The target is the ATP-dependent Clp protease adapter protein ClpS from Stanieria: MSVGTSIIEKSSTSTVRKPAPRYRVLLHNDDFNSMEYVVETLMQTIAGMTQPQAVNIMMEAHTNGVGLVIICTLEHAEFYCETLCNHGLTSTIEPDE

The starting design is a minibinder of 82 residues: EPPNKFIDDLIAMLEFLIRFLQRGDEEASEIIIRQIIEVIEEWAAGVSPPEREIAEEVLEAVEKGDIEAIKELLKRLEKLAQ

Structure prediction before any mutation:
Amino acid sequence: MSVGTSIIEKSSTSTVRKPAPRYRVLLHNDDFNSMEYVVETLMQTIAGMTQPQAVNIMMEAHTNGVGLVIICTLEHAEFYCETLCNHGLTSTIEPDE
Amino acid sequence: EPPNKFIDDLIAMLEFLIRFLQRGDEEASEIIIRQIIEVIEEWAAGVSPPEREIAEEVLEAVEKGDIEAIKELLKRLEKLAQ
């Protein structure tokens, strides 16, 4: 509706600037590596990741087929995904919609 | 689909849980317990009587955090998996 008299509310102009597009880093189920190795690798790869967080991600991947590792910029997602794969894990990235 | 795959998965998760229970990591243990319960509930409708009975016993033991009960159930599960 082009009625401008009701546009007092701050919709788009009151929002913060949108950051760069975000990507999901996913961990897939892994029957080749021990659960302990997966947890340790997540903690070593993702800055600030705690043991409970890594356990949750590993268990989600084990039980549901995929677990969400982190949401970040494309550049960081590519780095994390590549690093996880270099350690023998199965990881992919996808846009965060 | 095969009963042995379900049993193998359950054994791995229970061994993992025991380690965290023994360390006293309450937060990680709770996460593992919740996932084990979800897995058992999703598969319970498809398992035969022997597996269903032990699955129910596992549910009870993990909900209590009863390490000794879990260890005994692991021995029984390992025999079933052969």

The site is a helical surface of ClpS, where Met35, Pro52, Val55, Met58 and Met59 form a nonpolar patch among the polar Glu36, Gln51, Asn56, Glu60, His62 and Thr63. The binder meets it with Met13, Phe16, Arg19 and Phe20 from helix 1, Asp25 from a loop, and Glu27, Ile31, Ile32, Gln35 and Val39 from helix 2. All structures and outcomes here are model predictions, and experiments might show something different.

Each mutant is made from, and compared with, the best design so far, called the template. At first this is the starting design.

D9R+Q35M underperforms the template in silico. The binder's Asp9 only grazes target His62, while its Gln35 lies against Met59 and hydrogen-bonds to Glu60 and Thr63. Methionine cannot donate such bonds, which may matter, but the mutant has no reliable pose in which to check.

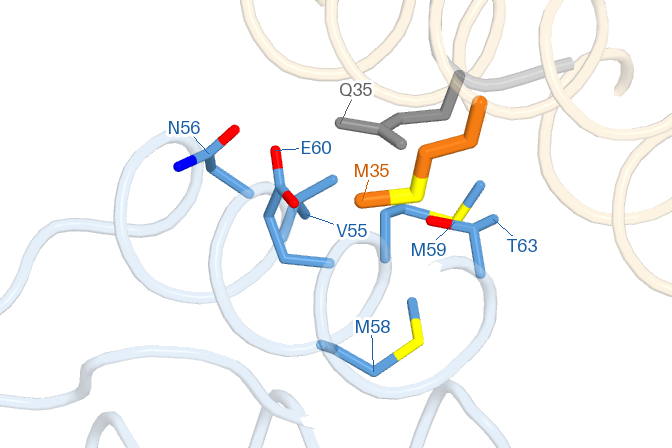
Q35M overlaid on the template's pose, with the old side chain gray, the new one orange and target residues, including Met59, Glu60 and Thr63, blue. Only one of the repeated predictions is pictured each time, with dashes for its possible hydrogen bonds; the description keeps to bonds found in a majority of the models.

D9W+A12I also underperforms. In helix 1, Asp9 and Ala12 just reach the target's His62 and Met35, respectively. Both replacements are larger and more hydrophobic, and may be hard to accommodate, although their placement is uncertain.

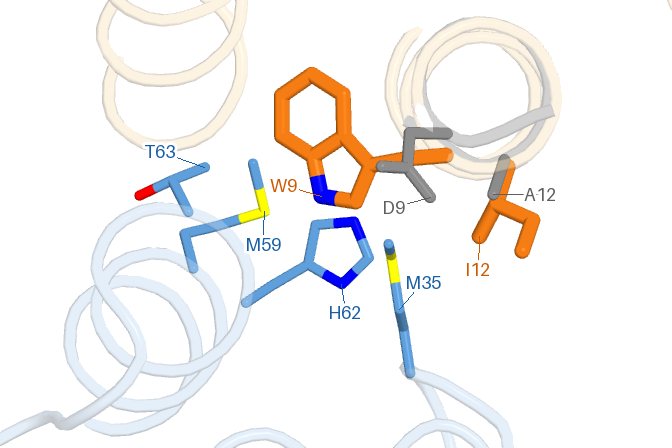
D9W+A12I overlaid on the template's pose, near target Met35 and His62.

With F16L+W43Y, the design falls below the template. The binder's Phe16 touches target Met35, Glu36, Val55, Met58 and Met59, whereas its Trp43, in helix 2, has no lasting contact with ClpS. Leucine probably fills less of this methionine-rich patch than an aromatic ring, but no dependable pose confirms it.

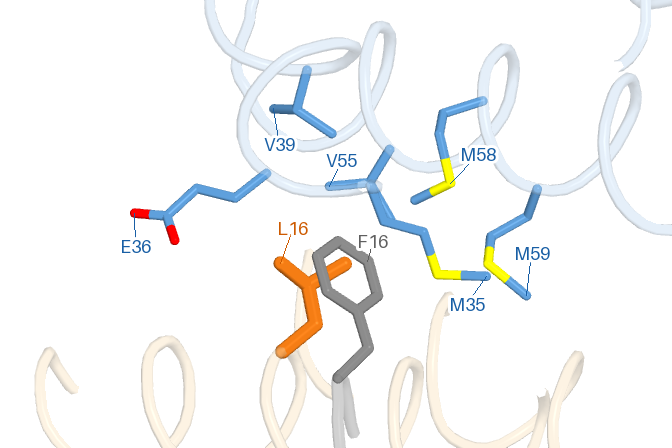
F16L among target Met35, Glu36, Val55, Met58 and Met59.

I31Q+Q35Y underperforms in silico, and its docking is unclear. In the template, Ile31 rests on the target's Pro52, Val55 and Asn56, and Gln35 bonds to Glu60 and Thr63 one turn along helix 2. A polar glutamine may cover proline and valine poorly, but the two substitutions cannot be judged separately here.

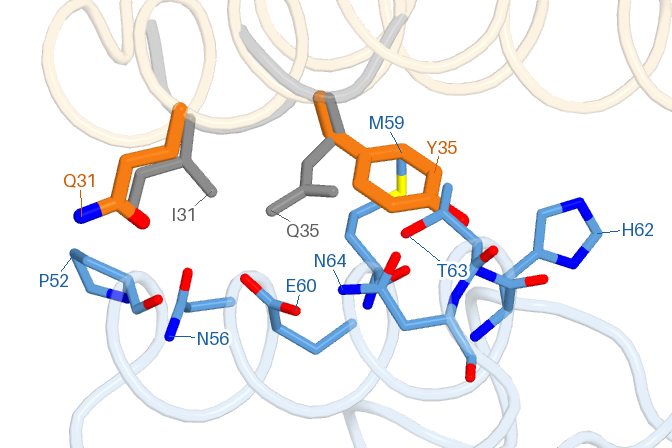
I31Q+Q35Y in the template's pose, beside target Pro52, Asn56, Met59 and Glu60.

The mutant E27S+A28G does worse than the template. Early in helix 2, Glu27 leans on target Pro52 and Ala28 brushes Val55. Both side chains shrink, and glycine tends to destabilize helices, so lost surface or a looser helix could be responsible. The new contacts are unresolved.

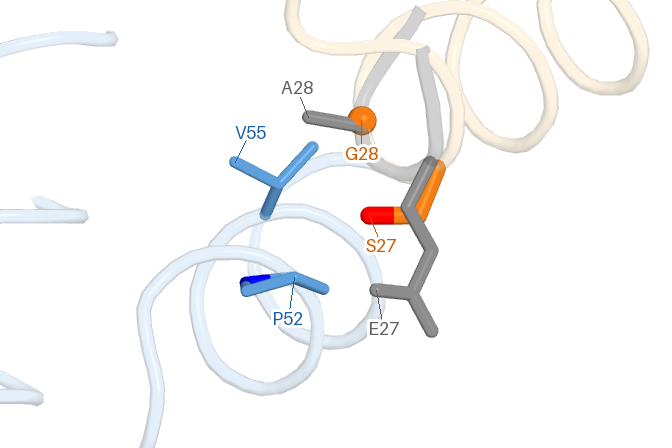
E27S+A28G overlaid on the template's pose, with target Pro52 and Val55.

M13Q+F20V underperforms as well. The binder's Met13 lies on target Met59 and His62, and its Phe20 on Gln51 and Val55. The mutant cannot be placed reliably, but glutamine is more polar than methionine and valine much shorter than phenylalanine, so helix 1 plausibly covers the site less well.

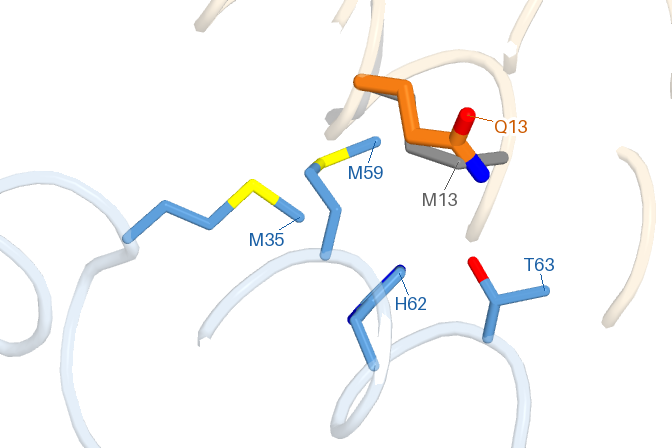
M13Q beside target Met35, Met59, His62 and Thr63.

Combining D9S+R23Y gives a poorer design in silico. These helix 1 positions are peripheral, with Asp9 skimming target His62 and Arg23 skimming Gln51. Such slight contacts do not explain the result, and the mutant offers no trustworthy pose.

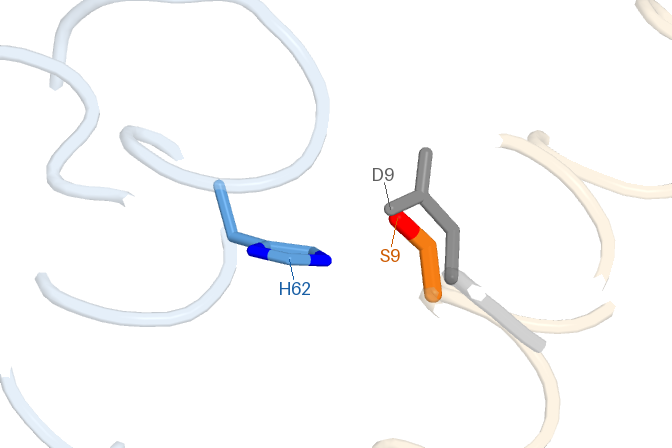
D9S in the template's pose, next to target His62.

F16N+E27T performs about level with the template, which is retained. The binder, however, adopts a different pose. In place of the broad packing of Phe16, Asn16 hydrogen-bonds to target Asn56 and touches Met59, while Thr27 loses the contact with Pro52 and finds no steady partner. Because the arrangement has changed, the tie does not show that asparagine can do the ring's job in the original pose.

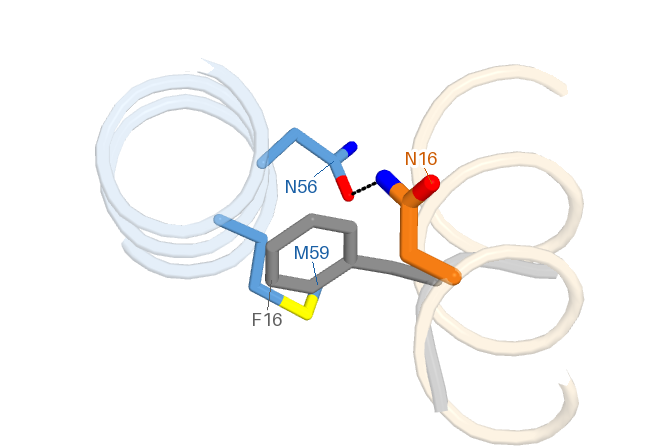
F16N near target Asn56 and Met59, with the old binder laid onto the new pose.

M13L+R23Y underperforms the template. Leucine keeps binder position 13 hydrophobic, but it is shorter and branched, and may not span target Met59 and His62 as methionine does. The glancing contact of Arg23 with target Gln51 is also at stake, and without a clear pose the cause stays open.

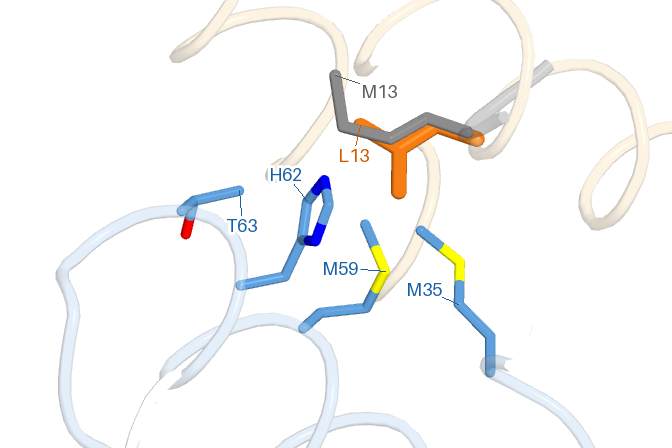
M13L overlaid on the template's pose, near target Met59 and His62.

For D9S+F16L, the computed result is again worse. Asp9 has little contact with target His62 to lose, so the loss of the Phe16 ring from the target's methionines is the likelier cause. This remains an inference, since the docking is uncertain and each substitution has already appeared in another underperforming pair.

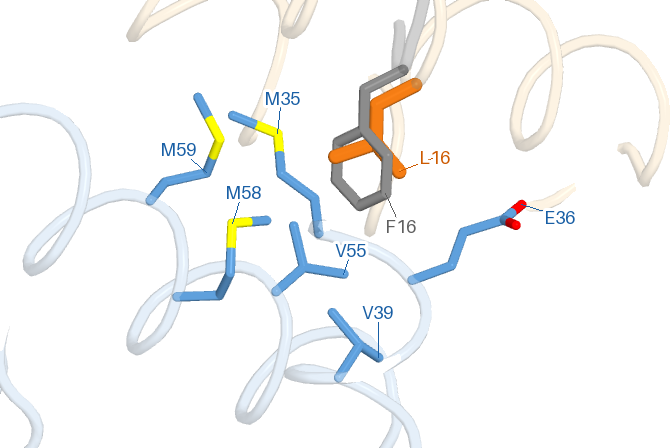
F16L with target Met35, Val55, Met58 and Met59 around it.

D9E+A28G trails the template in silico and has no well-defined pose. Glutamate keeps the binder's negative charge near target His62, while glycine removes the methyl group that just reaches target Val55. The cost of glycine in a helix may matter more than either light contact.

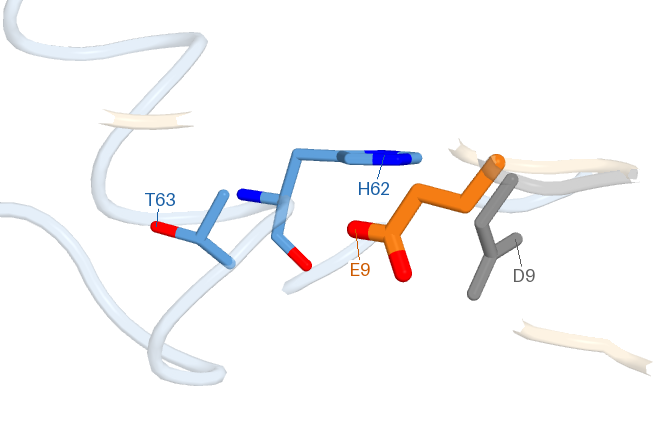
D9E in the template's pose, beside target His62 and Thr63.

D9E+I32S likewise underperforms. The change at binder position 9 is conservative, but Ile32 in helix 2 sits on the target's Val55 and Met59. A small, polar serine would be expected to leave these side chains poorly covered, though its own contacts are undetermined.

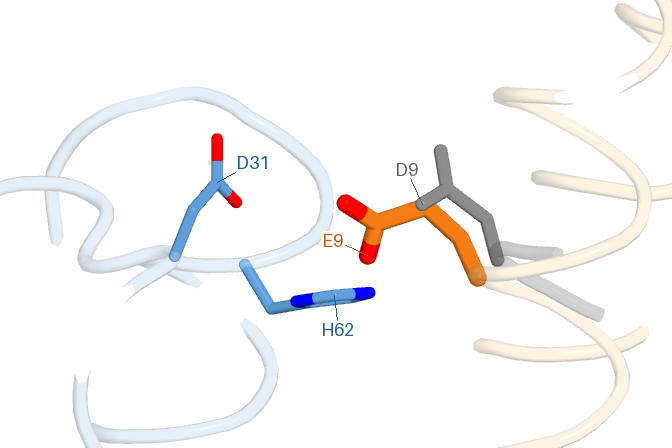
D9E overlaid on the template's pose, with target Asp31 and His62.

The pair M13L+F16Y fares worse than the template. Both substitutions are chemically mild, yet both alter helix 1 residues that meet target Met59. Tyrosine adds a hydroxyl in largely nonpolar surroundings, where it may lack a partner, and leucine shortens the reach toward target His62. No firm pose is available to test either idea.

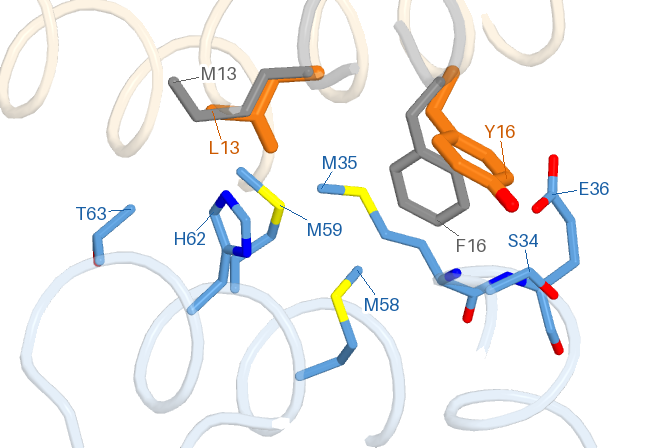
M13L+F16Y in the template's pose, among target Met35, Met58, Met59 and His62.

D9M+I32W underperforms in silico, with the binder's position left uncertain. Methionine removes a charge at the edge of the site, near target His62, and tryptophan may be too bulky for the space Ile32 occupies over target Val55 and Met59. Together with the serine mutant, this hints that position 32 suits a medium-sized hydrophobic residue.

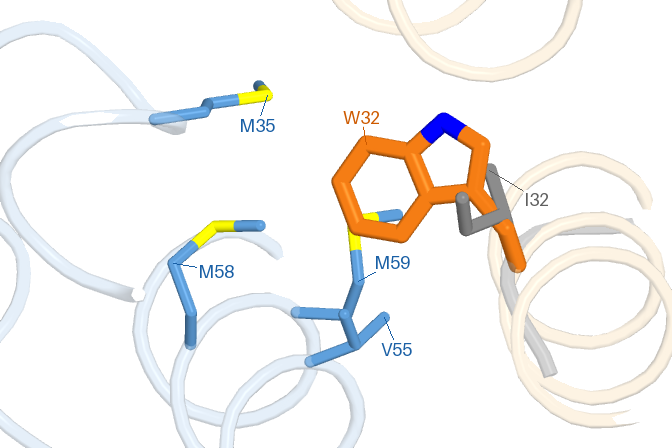
I32W overlaid on the template's pose, against target Met35, Val55, Met58 and Met59.

F16P+Q35M falls short of the template. It removes both the ring that covers the target's nonpolar patch and the amide that bonds to target Glu60 and Thr63. Proline, which lacks a backbone NH, may also distort helix 1 at this point. Any of these could contribute, and no credible pose distinguishes them.

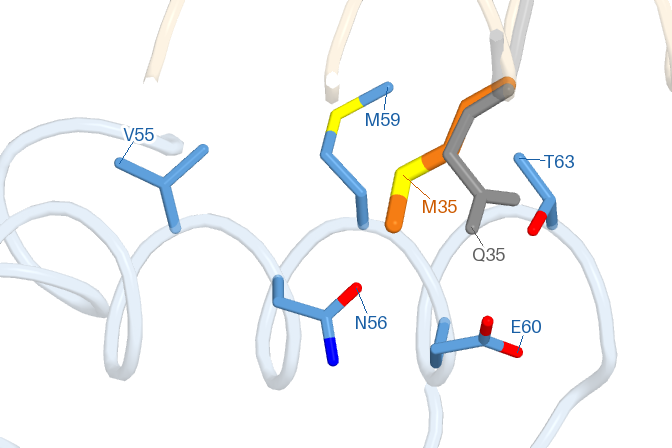
Q35M in the template's pose, near target Met59, Glu60 and Thr63.

With A12I+R23A, the mutant underperforms. The binder's Ala12 and Arg23 make only marginal contact with target Met35 and Gln51, respectively, and their replacements cannot be located with confidence. The contacts leave this outcome unexplained.

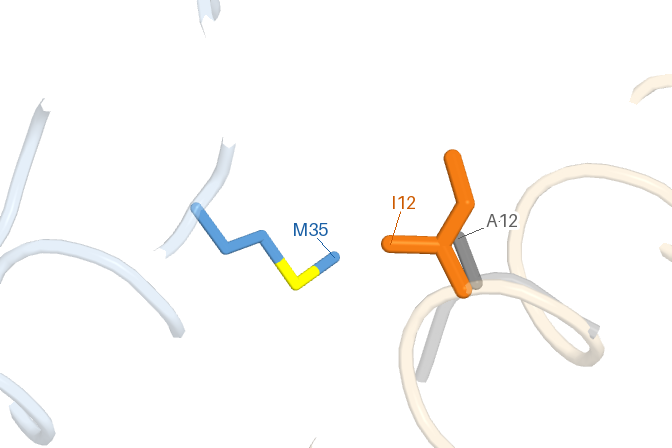
A12I overlaid on the template's pose, beside target Met35.

M13L+D25N underperforms in silico and lacks a settled pose. The loop residue Asp25 hydrogen-bonds to target Gln51, as asparagine could in principle also do. Every mutant containing M13L has now done worse, which suggests that methionine fits better against target Met59 and His62, although M13L is never tested alone.

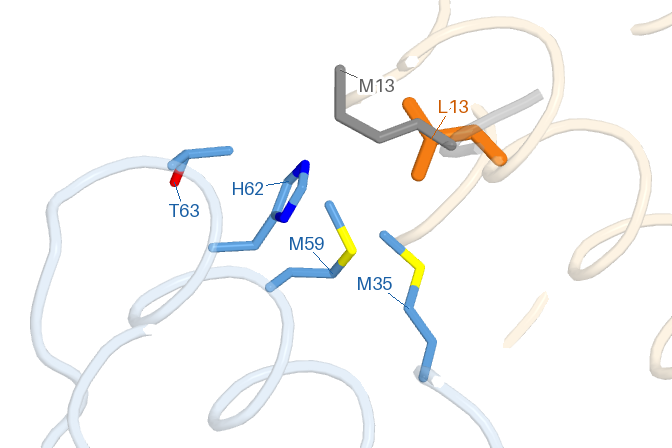
M13L with target Met35, Met59, His62 and Thr63.

A28V+Q35Y outperforms the template in silico by a large margin. Where the binder's Ala28 only brushed target Val55, Val28 packs against both Pro52 and Val55. Tyr35 keeps the contact that Gln35 made with target Met59, lies across Asn56, Glu60 and Thr63, and hydrogen-bonds to Asn56, whereas glutamine bonded to Glu60 and Thr63. The bond from binder Asp25 to target Gln51 is lost.

Helix 2 thus appears to gain from fuller packing at two separate points, with tyrosine offering both a flat ring and a polar tip to a mixed surface. Q35Y underperformed alongside I31Q, so its value may depend on retaining Ile31, or Val28 may supply much of the gain. Both substitutions are carried forward in the new template.

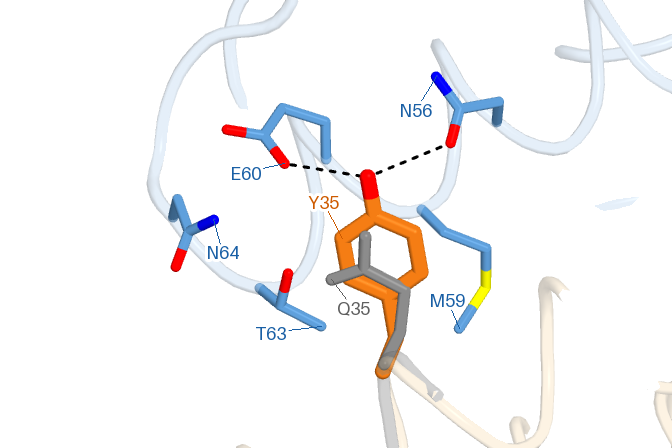
Q35Y beside target Asn56, Met59, Glu60 and Thr63.

D9Q+A12P outperforms this new template in silico, and both substitutions are kept. In the template, the binder's Asp9 sits near the like-charged Asp31 of the target. Neutral Gln9 removes that pairing and forms hydrogen bonds with target His62 and Thr63, including bonds to their backbone. Pro12 rests on target Met35, which alanine hardly reached. Elsewhere, the binder's Met13 gains contact with Thr63 and its Phe16 regains contact with Met59, while its Lys5 loses a salt bridge to target Asp31.

Removing the charge may not be the whole explanation, since serine, methionine and tryptophan at position 9 all appeared in poorer mutants, albeit with other partners and on the earlier template. The glutamine's hydrogen bonds and the proline's compact packing may both help, despite the usual cost of proline in a helix, but their shares cannot be separated.

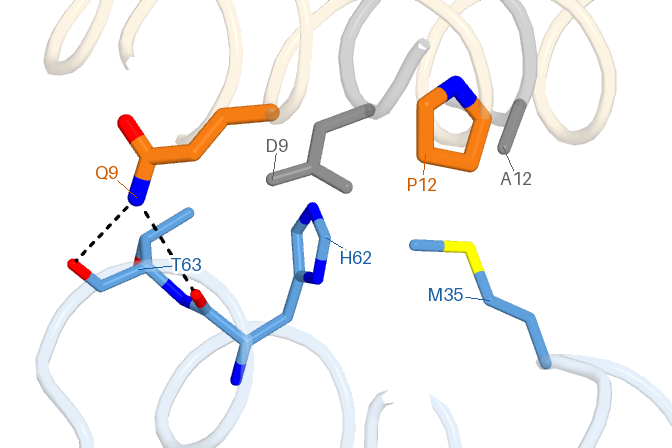
D9Q+A12P beside target Met35, His62 and Thr63.

The best design overall carries D9Q+A12P+A28V+Q35Y, far outperforms the starting design in silico, and has a confidently predicted interface: EPPNKFIDQLIPMLEFLIRFLQRGDEEVSEIIIRYIIEVIEEWAAGVSPPEREIAEEVLEAVEKGDIEAIKELLKRLEKLAQ

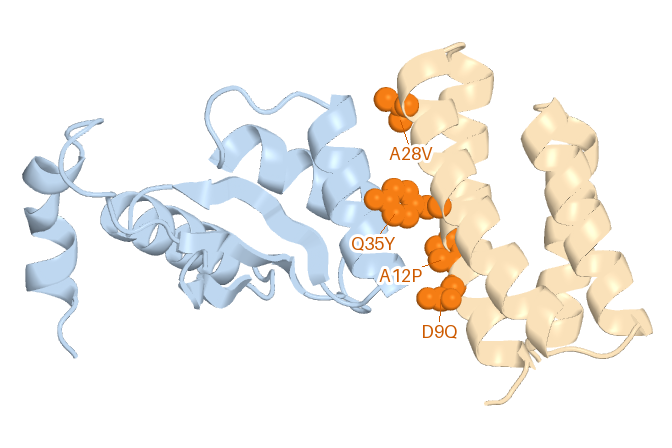
The final complex, with the target pale blue, the binder pale orange and the side chains that differ from the start as orange spheres.

Against this target, the predictions favor two helices that cover the nonpolar patch with closely fitted side chains. On helix 1, Phe16 lies over the target's Met35, Val55, Met58 and Met59, flexible Met13 reaches Met59, His62 and Thr63, and compact Pro12 meets Met35. On helix 2, the branched aliphatic residues Val28, Ile31 and Ile32 together cover target Pro52, Val55 and Met59. The binder's Tyr35 joins packing to polar recognition, and in the final model hydrogen-bonds to both Asn56 and Glu60 of the target.

Around this center, the favored design has a neutral amide at position 9 for the backbone of target His62 and Thr63, and a positive Arg19 for a salt bridge with target Glu36. The binder's Phe20, Glu27 and Val39 complete the rim against Gln51, Pro52 and Thr63, respectively.

The predictions give no reason to replace Met13 or Phe16, and they disfavor designs with glycine at 28, isoleucine at 12, a polar residue at 31 or 32, or tryptophan at 32. Since every mutant carries two substitutions, these preferences are best supported as a combination and remain tentative for any one position.